# Designing a minibinder against a Capnocytophaga immunity protein

The surface this binder covers includes two helical stretches with their neighbouring loops and the exposed edge of a β-strand. It mixes hydrophobic side chains with charged ones, most of them positive. It belongs to immunity protein 50 of a polymorphic toxin system from Capnocytophaga, and our 90-residue minibinder meets it mainly through four strands and their loops.

Target sequence: MNILDIIGENLFLKKLYPKGLFNFYIGRIELNTFNRLTIVLHLREKPAINIAKWGEWGQEYNIITTELIGSDIRRIQINNWQNNNQDICDCKIVKIIGDYISLIFSGHDWSVEIILKSLLFQRNTTYLEDNKE

Starting binder: MREELREELEELFEEVLEEVRKVKENGDEELELDEELDGSNFDFFYDPETSSFELFLDGEAMGRIPKDSDDIEERLREIFEKVLDYLDSQ

Predicted structure:
Amino acid sequence: MNILDIIGENLFLKKLYPKGLFNFYIGRIELNTFNRLTIVLHLREKPAINIAKWGEWGQEYNIITTELIGSDIRRIQINNWQNNNQDICDCKIVKIIGDYISLIFSGHDWSVEIILKSLLFQRNTTYLEDNKE
Amino acid sequence: MREELREELEELFEEVLEEVRKVKENGDEELELDEELDGSNFDFFYDPETSSFELFLDGEAMGRIPKDSDDIEERLREIFEKVLDYLDSQ
Repeated sequence: MNILDIIGENLFLKKLYPKGLFNFYIGRIELNTFNRLTIVLHLREKPAINIAKWGEWGQEYNIITTELIGSDIRRIQINNWQNNNQDICDCKIVKIIGDYISLIFSGHDWSVEIILKSLLFQRNTTYLEDNKE
Repeated sequence: MREELREELEELFEEVLEEVRKVKENGDEELELDEELDGSNFDFFYDPETSSFELFLDGEAMGRIPKDSDDIEERLREIFEKVLDYLDSQ
């Protein structure tokens, strides 16, 4: 199961990444009021289509950010966030009782677990990341 | 605001309304309409799995409208006003 499969309003994302979302890291997490949070993924993968306003992949941008809003949050657990070094992270998805979904992101000696009912796409932005391995 | 842009948006709005009518009359067929407007990419979808219309501009979600809503045209107008505001800010 890919994280794209659990993202609502995902048809534009599926146009960009028809095989799913891979090769990303977490750039930001915001804890919001009204039992919501924001997760911004940074994708280091060329999209399957060209978006004119974004320009040329590799020259004008090499990161696509994906802003997601999580709702009906049951649990947030963050371990060793300081070890998130912007390397591609793992993402594990487990459907649990009550229509909740457990999202587990992890890398070298850090992890984020979020249990929620819904995850909704908001927007993409782009930028050019310099000096990355 | 440029008169050309307003005319393009009005034409696109009518085209989107036509596609909404087709979906409501013909049932659960997946639909995609995409256009370039003033250098921006507009995407309009119908998703039969969710029974909803979804609209995007340059990768920003502009709104979702369930097929069974009784105010689809009004909600589309609201979304198109957001699209106009975005394009005017460019």

All structures and changes in binding described here are computed predictions, unconfirmed by measurement. Each mutant is made from, and compared with, the best design so far, which we call the parent.

## The face of the binder's sheet

What happens if we make S40H, F56S and G59A together? In the parent, S40 hydrogen-bonds to target K53, F56 rests against target F12 and F121, and the backbone of G59 pairs with that of target N124.

Result: The mutant scores far below the parent, with no reliable bound arrangement. Losing an aromatic ring from a hydrophobic patch is a plausible cause, but a bulkier residue at 40 or a less flexible loop at 59 could also contribute.

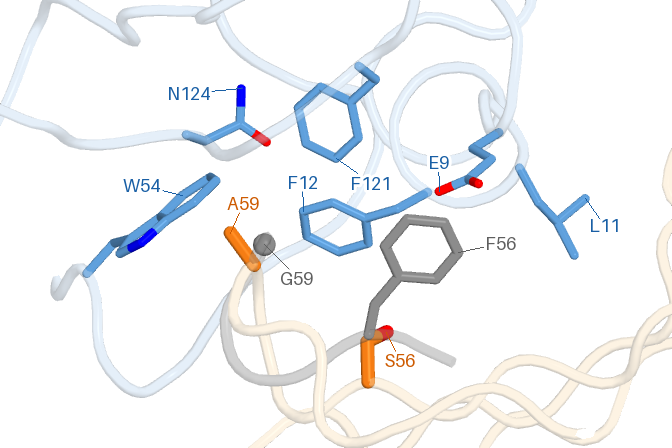
G59A and F56S, with old side chains in gray, new ones in orange, and target E9, L11, F12, W54, F121 and N124 in blue. These views use one predicted model apiece and draw its polar contacts as dashes; the text follows the consensus of the predictions, so the two can differ.

Binder E54 lies against target E9 and L11. What does E54A do to this meeting of two acidic residues?

Result: Predicted affinity falls sharply, and the binder's placement becomes uncertain. Any relief of charge repulsion is apparently outweighed, perhaps because alanine lacks the reach and polar tip to fit this part of the target.

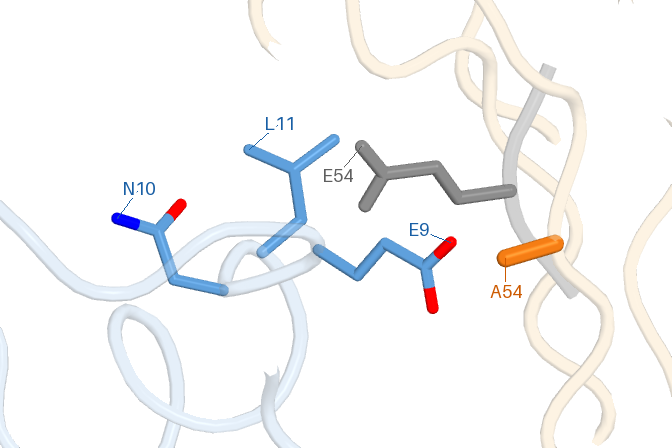
E54A beside target E9, N10 and L11.

The ring of binder F45 sits on target L11 and F12. How does F45L, smaller but still hydrophobic, fare?

Result: This mutant is predicted to bind much more weakly, and no dependable complex emerges. In this particular parent, the ring's contacts may be needed to keep the sheet seated.

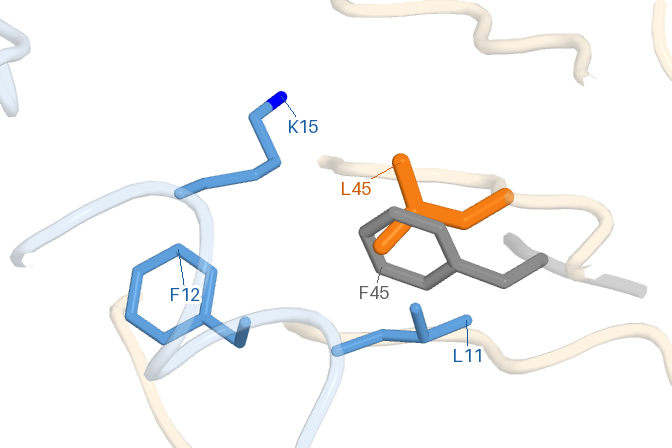
F45L near target L11, F12 and K15.

What if the neighbouring positions change together, as F45K, E54Q and F56R? Between them, the old residues cover target E9, L11, F12 and F121.

Result: Predicted affinity is about unchanged, and we keep the starting design. The binder shifts, with K45 and R56 both forming salt bridges to target E9, which Q54 only grazes. Binder G39 gains a backbone hydrogen bond to target A52, and binder N41 reaches target F12 and K15. Meanwhile, binder E32, S40 and D43 lose their respective interactions with target K15, K53 and F12. The gains and losses seem to cancel.

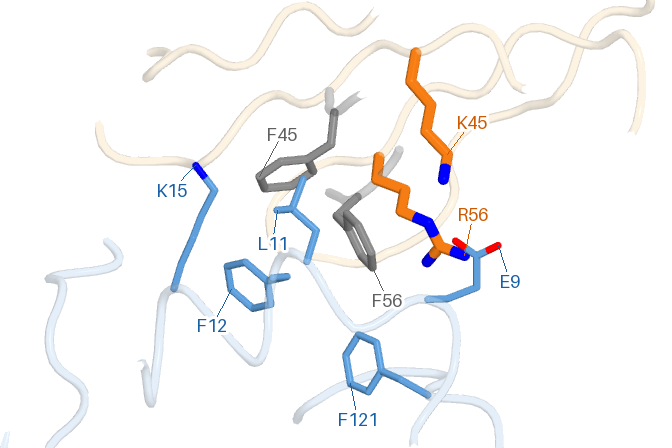
F56R and F45K among target E9, L11, F12, K15 and F121.

## The target's strand edge

Binder E60 lies along target R123 and forms a salt bridge with it. What comes of trading that charge for a large ring in E60W?

Result: Predicted affinity rises greatly, and the mutant becomes the parent. W60 still lies against target R123 and adds a hydrogen bond to the backbone of target N124. Elsewhere, binder F45 reaches target K15, while binder D58 loses its salt bridge to target K53. Tryptophan offers arginine a broad, electron-rich face and carries a hydrogen-bond donor, which together probably outweigh a salt bridge competing with water.

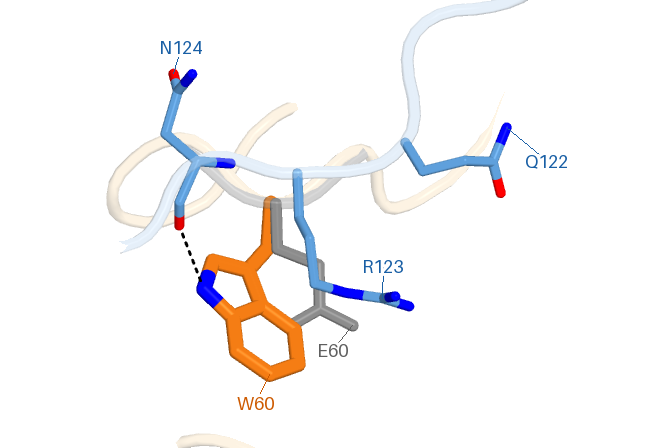
E60W alongside target Q122, R123 and N124.

## Around target L11, F12 and K15

With W60 in place, binder F45 touches target L11, F12 and K15. What should we expect from F45L now?

Result: The modelled interaction gets stronger, and L45 is carried forward. Leucine keeps the contacts with target L11 and K15 but gives up F12. Binder E54 gains a hydrogen bond to the backbone of target N10, and binder F56 meets target E9, whose salt bridge to binder R64 is lost. The same replacement thus has opposite effects in parents that differ only at position 60. Perhaps W60 anchors the binder well enough for the sheet to settle around a smaller side chain.

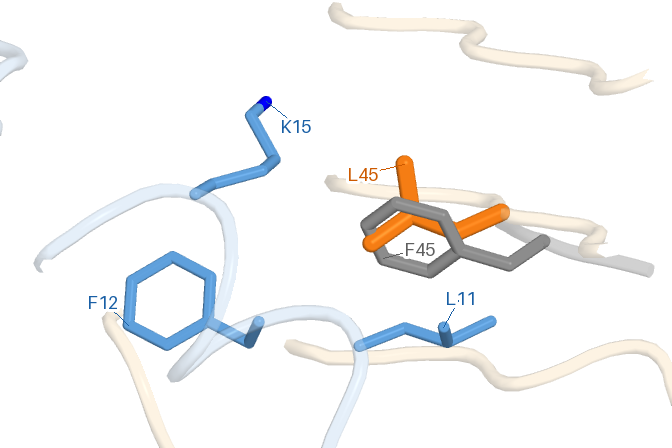
F45L in the W60 parent, with target L11, F12 and K15.

Binder D43 touches target F12 and pairs its charge with target K15. How does the interface respond to D43F?

Result: The mutant is predicted to bind more tightly, so F43 joins the parent. Its ring contacts target F12, K15, I49 and I51, although binder D58 draws away from target K53. The likely gain is buried hydrophobic surface, since phenylalanine spans a helix and a loop of the target that aspartate does not bridge.

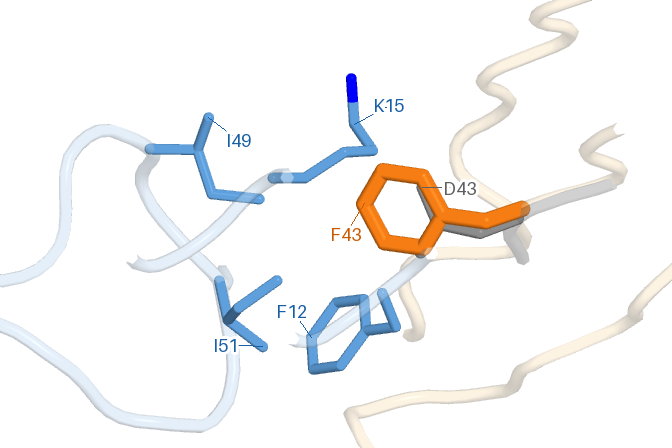
D43F among target F12, K15, I49 and I51.

Where do G39T, F43V and Y46V take us? F43 occupies the patch just described, while G39 only brushes target A52 and K53, and Y46 hardly reaches target L11.

Result: Predicted affinity decreases steeply, leaving no trustworthy pose. Valine is probably too short to span the patch, though we cannot separate its effect from the loss of a flexible glycine or of the tyrosine.

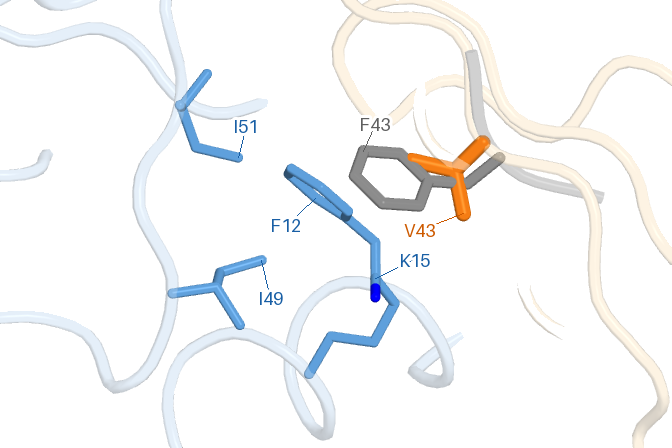
F43V with target F12, K15, I49 and I51.

## The binder's loops and outer strands

Binder D47, in a loop, leans on target L11. What does the smaller, neutral side chain of D47S change?

Result: The mutant scores level with the parent and is not kept. S47 still touches target L11, so that contact apparently needs no charge. Binder E49 gains a salt bridge to target K14, without evident net benefit.

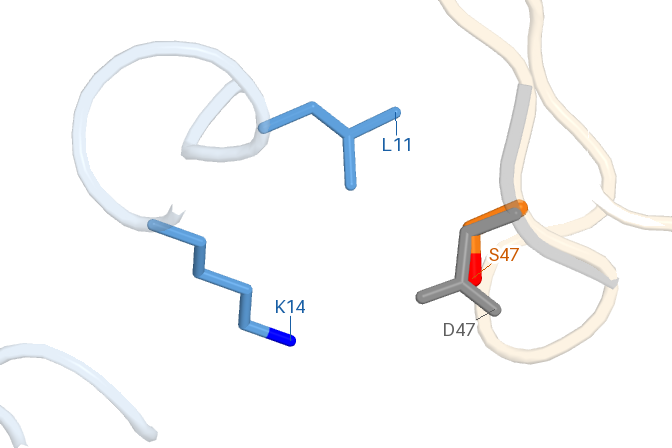
D47S near target L11 and K14.

What about the aromatic replacements E32Y, D58F and Y86F? E32 forms a salt bridge with target K15, D58 skims target I51, K53, W54 and N124, and Y86, on a binder helix, has no consistent target contact.

Result: The modelled interaction gets much weaker, and the binder cannot be placed with confidence. Removing the acid beside target K15 is one suspect, but either phenylalanine could share the responsibility.

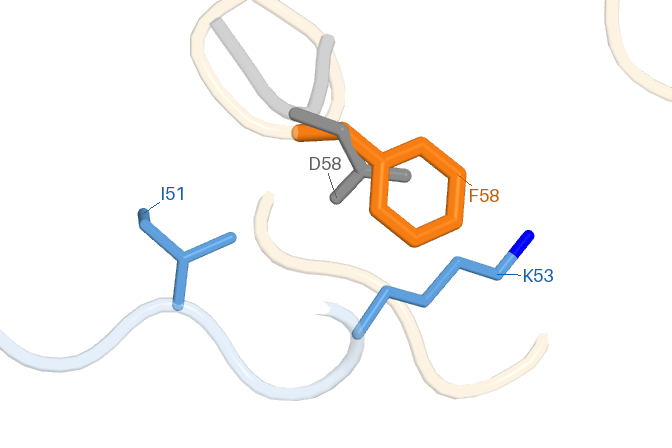
D58F laid onto the parent's pose, beside target I51 and K53.

Binder A61 sits against target F121 and Q122, pairing its backbone with that of Q122. What follows from adding two methyl groups through A61V?

Result: The mutant scores far below the parent and has no well-defined pose. Backbone pairing holds this position close to the target, so a branched side chain probably crowds the junction between the strands.

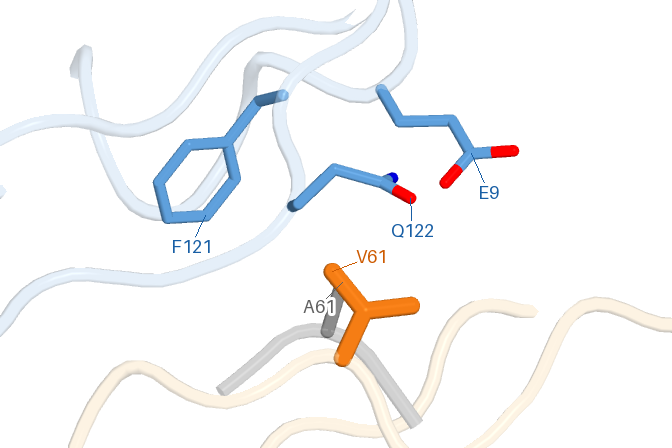
A61V next to target E9, F121 and Q122.

## Target K15 and the loop around I51

Binder L45 contacts target L11 and K15. What happens when L45A trims it to a methyl group?

Result: Predicted affinity holds roughly steady, and L45 stays. A45 makes only glancing contact with target L11. Binder F43 picks up that leucine while leaving target I49 and I51, binder D58 regains target K53, and binder N41 loses its hydrogen bond to target A52. The neighbouring ring appears to compensate for the missing bulk.

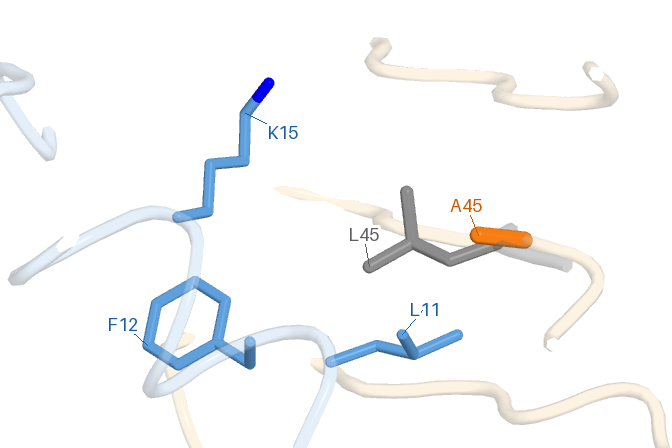
L45A facing target L11, F12 and K15.

Binder E32 both lies against target K15 and forms a salt bridge with it. What does E32S do alone?

Result: Predicted affinity falls a long way, with no convincing bound arrangement. This isolates position 32 and suggests that its negative charge matters in this parent, which also fits the mutant containing E32Y.

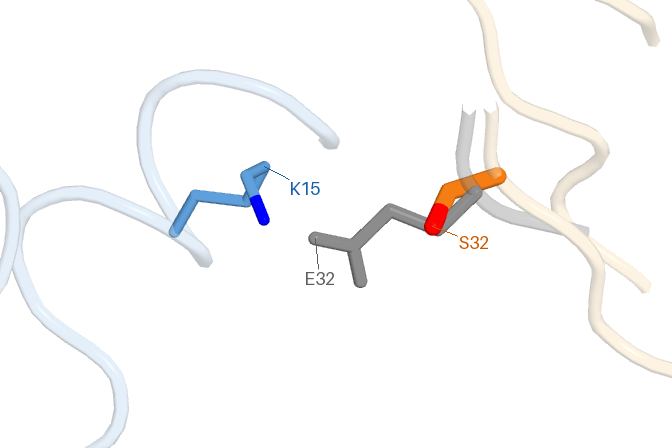
E32S laid onto the parent's pose, near target K15.

How do E32D, D34E and N41D fare together? E32 and D34 both pair with target K15, while N41 touches target I51 and hydrogen-bonds to the backbone of target A52.

Result: Predicted affinity increases, and all three replacements enter the parent. D32 and E34 keep the salt bridges, D41 keeps the asparagine's contacts, and binder D58 again rests on target K53. The added negative charge may suit this lysine-bearing surface, or the altered lengths may improve the salt bridges. The contacts change too little to tell us which replacement helps.

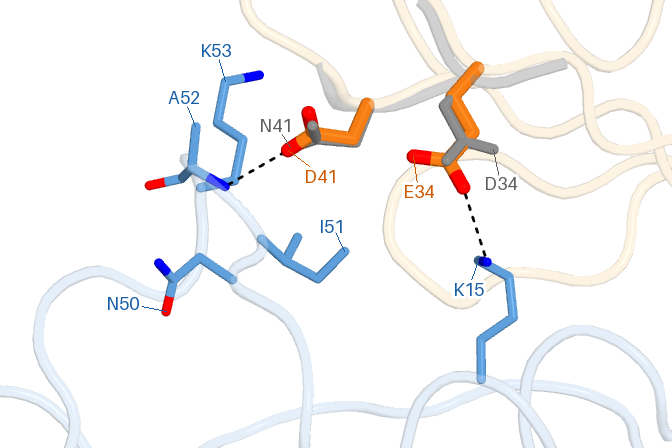
N41D and D34E with target K15, N50, I51, A52 and K53.

## Around target E9 and L11

What do we get from D47F, M62K and R64I? D47 contacts target L11, R64 lies against target E9, and M62 only just reaches that same glutamate.

Result: The mutant is predicted to bind far more weakly, and its position on the target is unresolved. Since serine is tolerated at 47, loss of that acid is an unlikely explanation. A bulky ring there, or the changes to the binder's fourth strand, may disturb the fit.

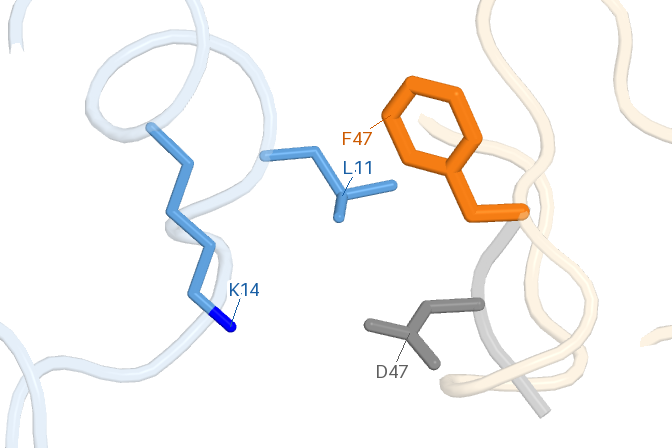
D47F beside target L11 and K14.

What is the effect of L45I, E54D and F56M, each of which preserves broad chemical character? L45 touches target L11 and K15, and F56 contacts target E9, L11, F12 and F121. E54 lies on target E9 and L11 and hydrogen-bonds to the target backbone at N10 and L11.

Result: The modelled interaction weakens greatly, and no reliable complex is found. Aspartate may be too short for the backbone hydrogen bonds, methionine lacks a flat ring, and isoleucine branches closer to the backbone. Any of these could matter.

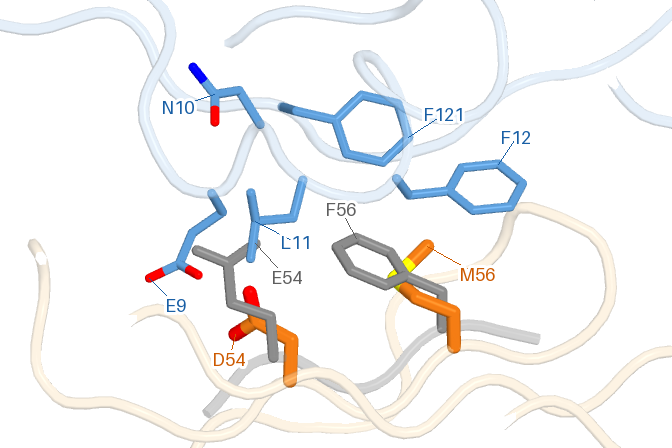
F56M and E54D among target E9, N10, L11, F12 and F121.

## The whole interface

The best design carries E32D, D34E, N41D, D43F, F45L and E60W. It is predicted to bind far more tightly than the starting design, with a confidently modelled interface.

Final binder: MREELREELEELFEEVLEEVRKVKENGDEELDLEEELDGSDFFFLYDPETSSFELFLDGWAMGRIPKDSDDIEERLREIFEKVLDYLDSQ

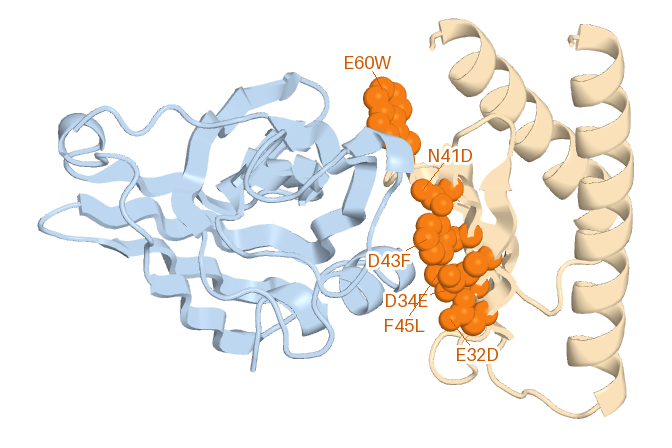
The final complex, with the target in pale blue, the binder in pale orange, and side chains that differ from the start as orange spheres.

What does this target want from a binder? At its strand edge, the predictions favor tryptophan at binder position 60, lying against target R123 and bonding to the backbone of target N124. On either side, the small binder residues G59 and A61 pair with the target backbone, and valine at 61 is best avoided.

Across the hydrophobic centre, they favor phenylalanine at 43, linking target F12 to I49 and I51. They also support keeping binder F56 against target F12 and F121, though it is never replaced alone, and a long polar side chain such as glutamate at 54. Position 45 depends on its surroundings: leucine is preferred to phenylalanine only with W60 present, and alanine is tolerated once F43 is there too.

At the rim, the predictions favor acids at binder positions 32 and 34 facing target K15, with D32, E34 and D41 supported as a set, while position 47 accepts aspartate or serine. They argue against removing the charge at 32 and against combinations that shrink the side chains at 43, 54 or 56.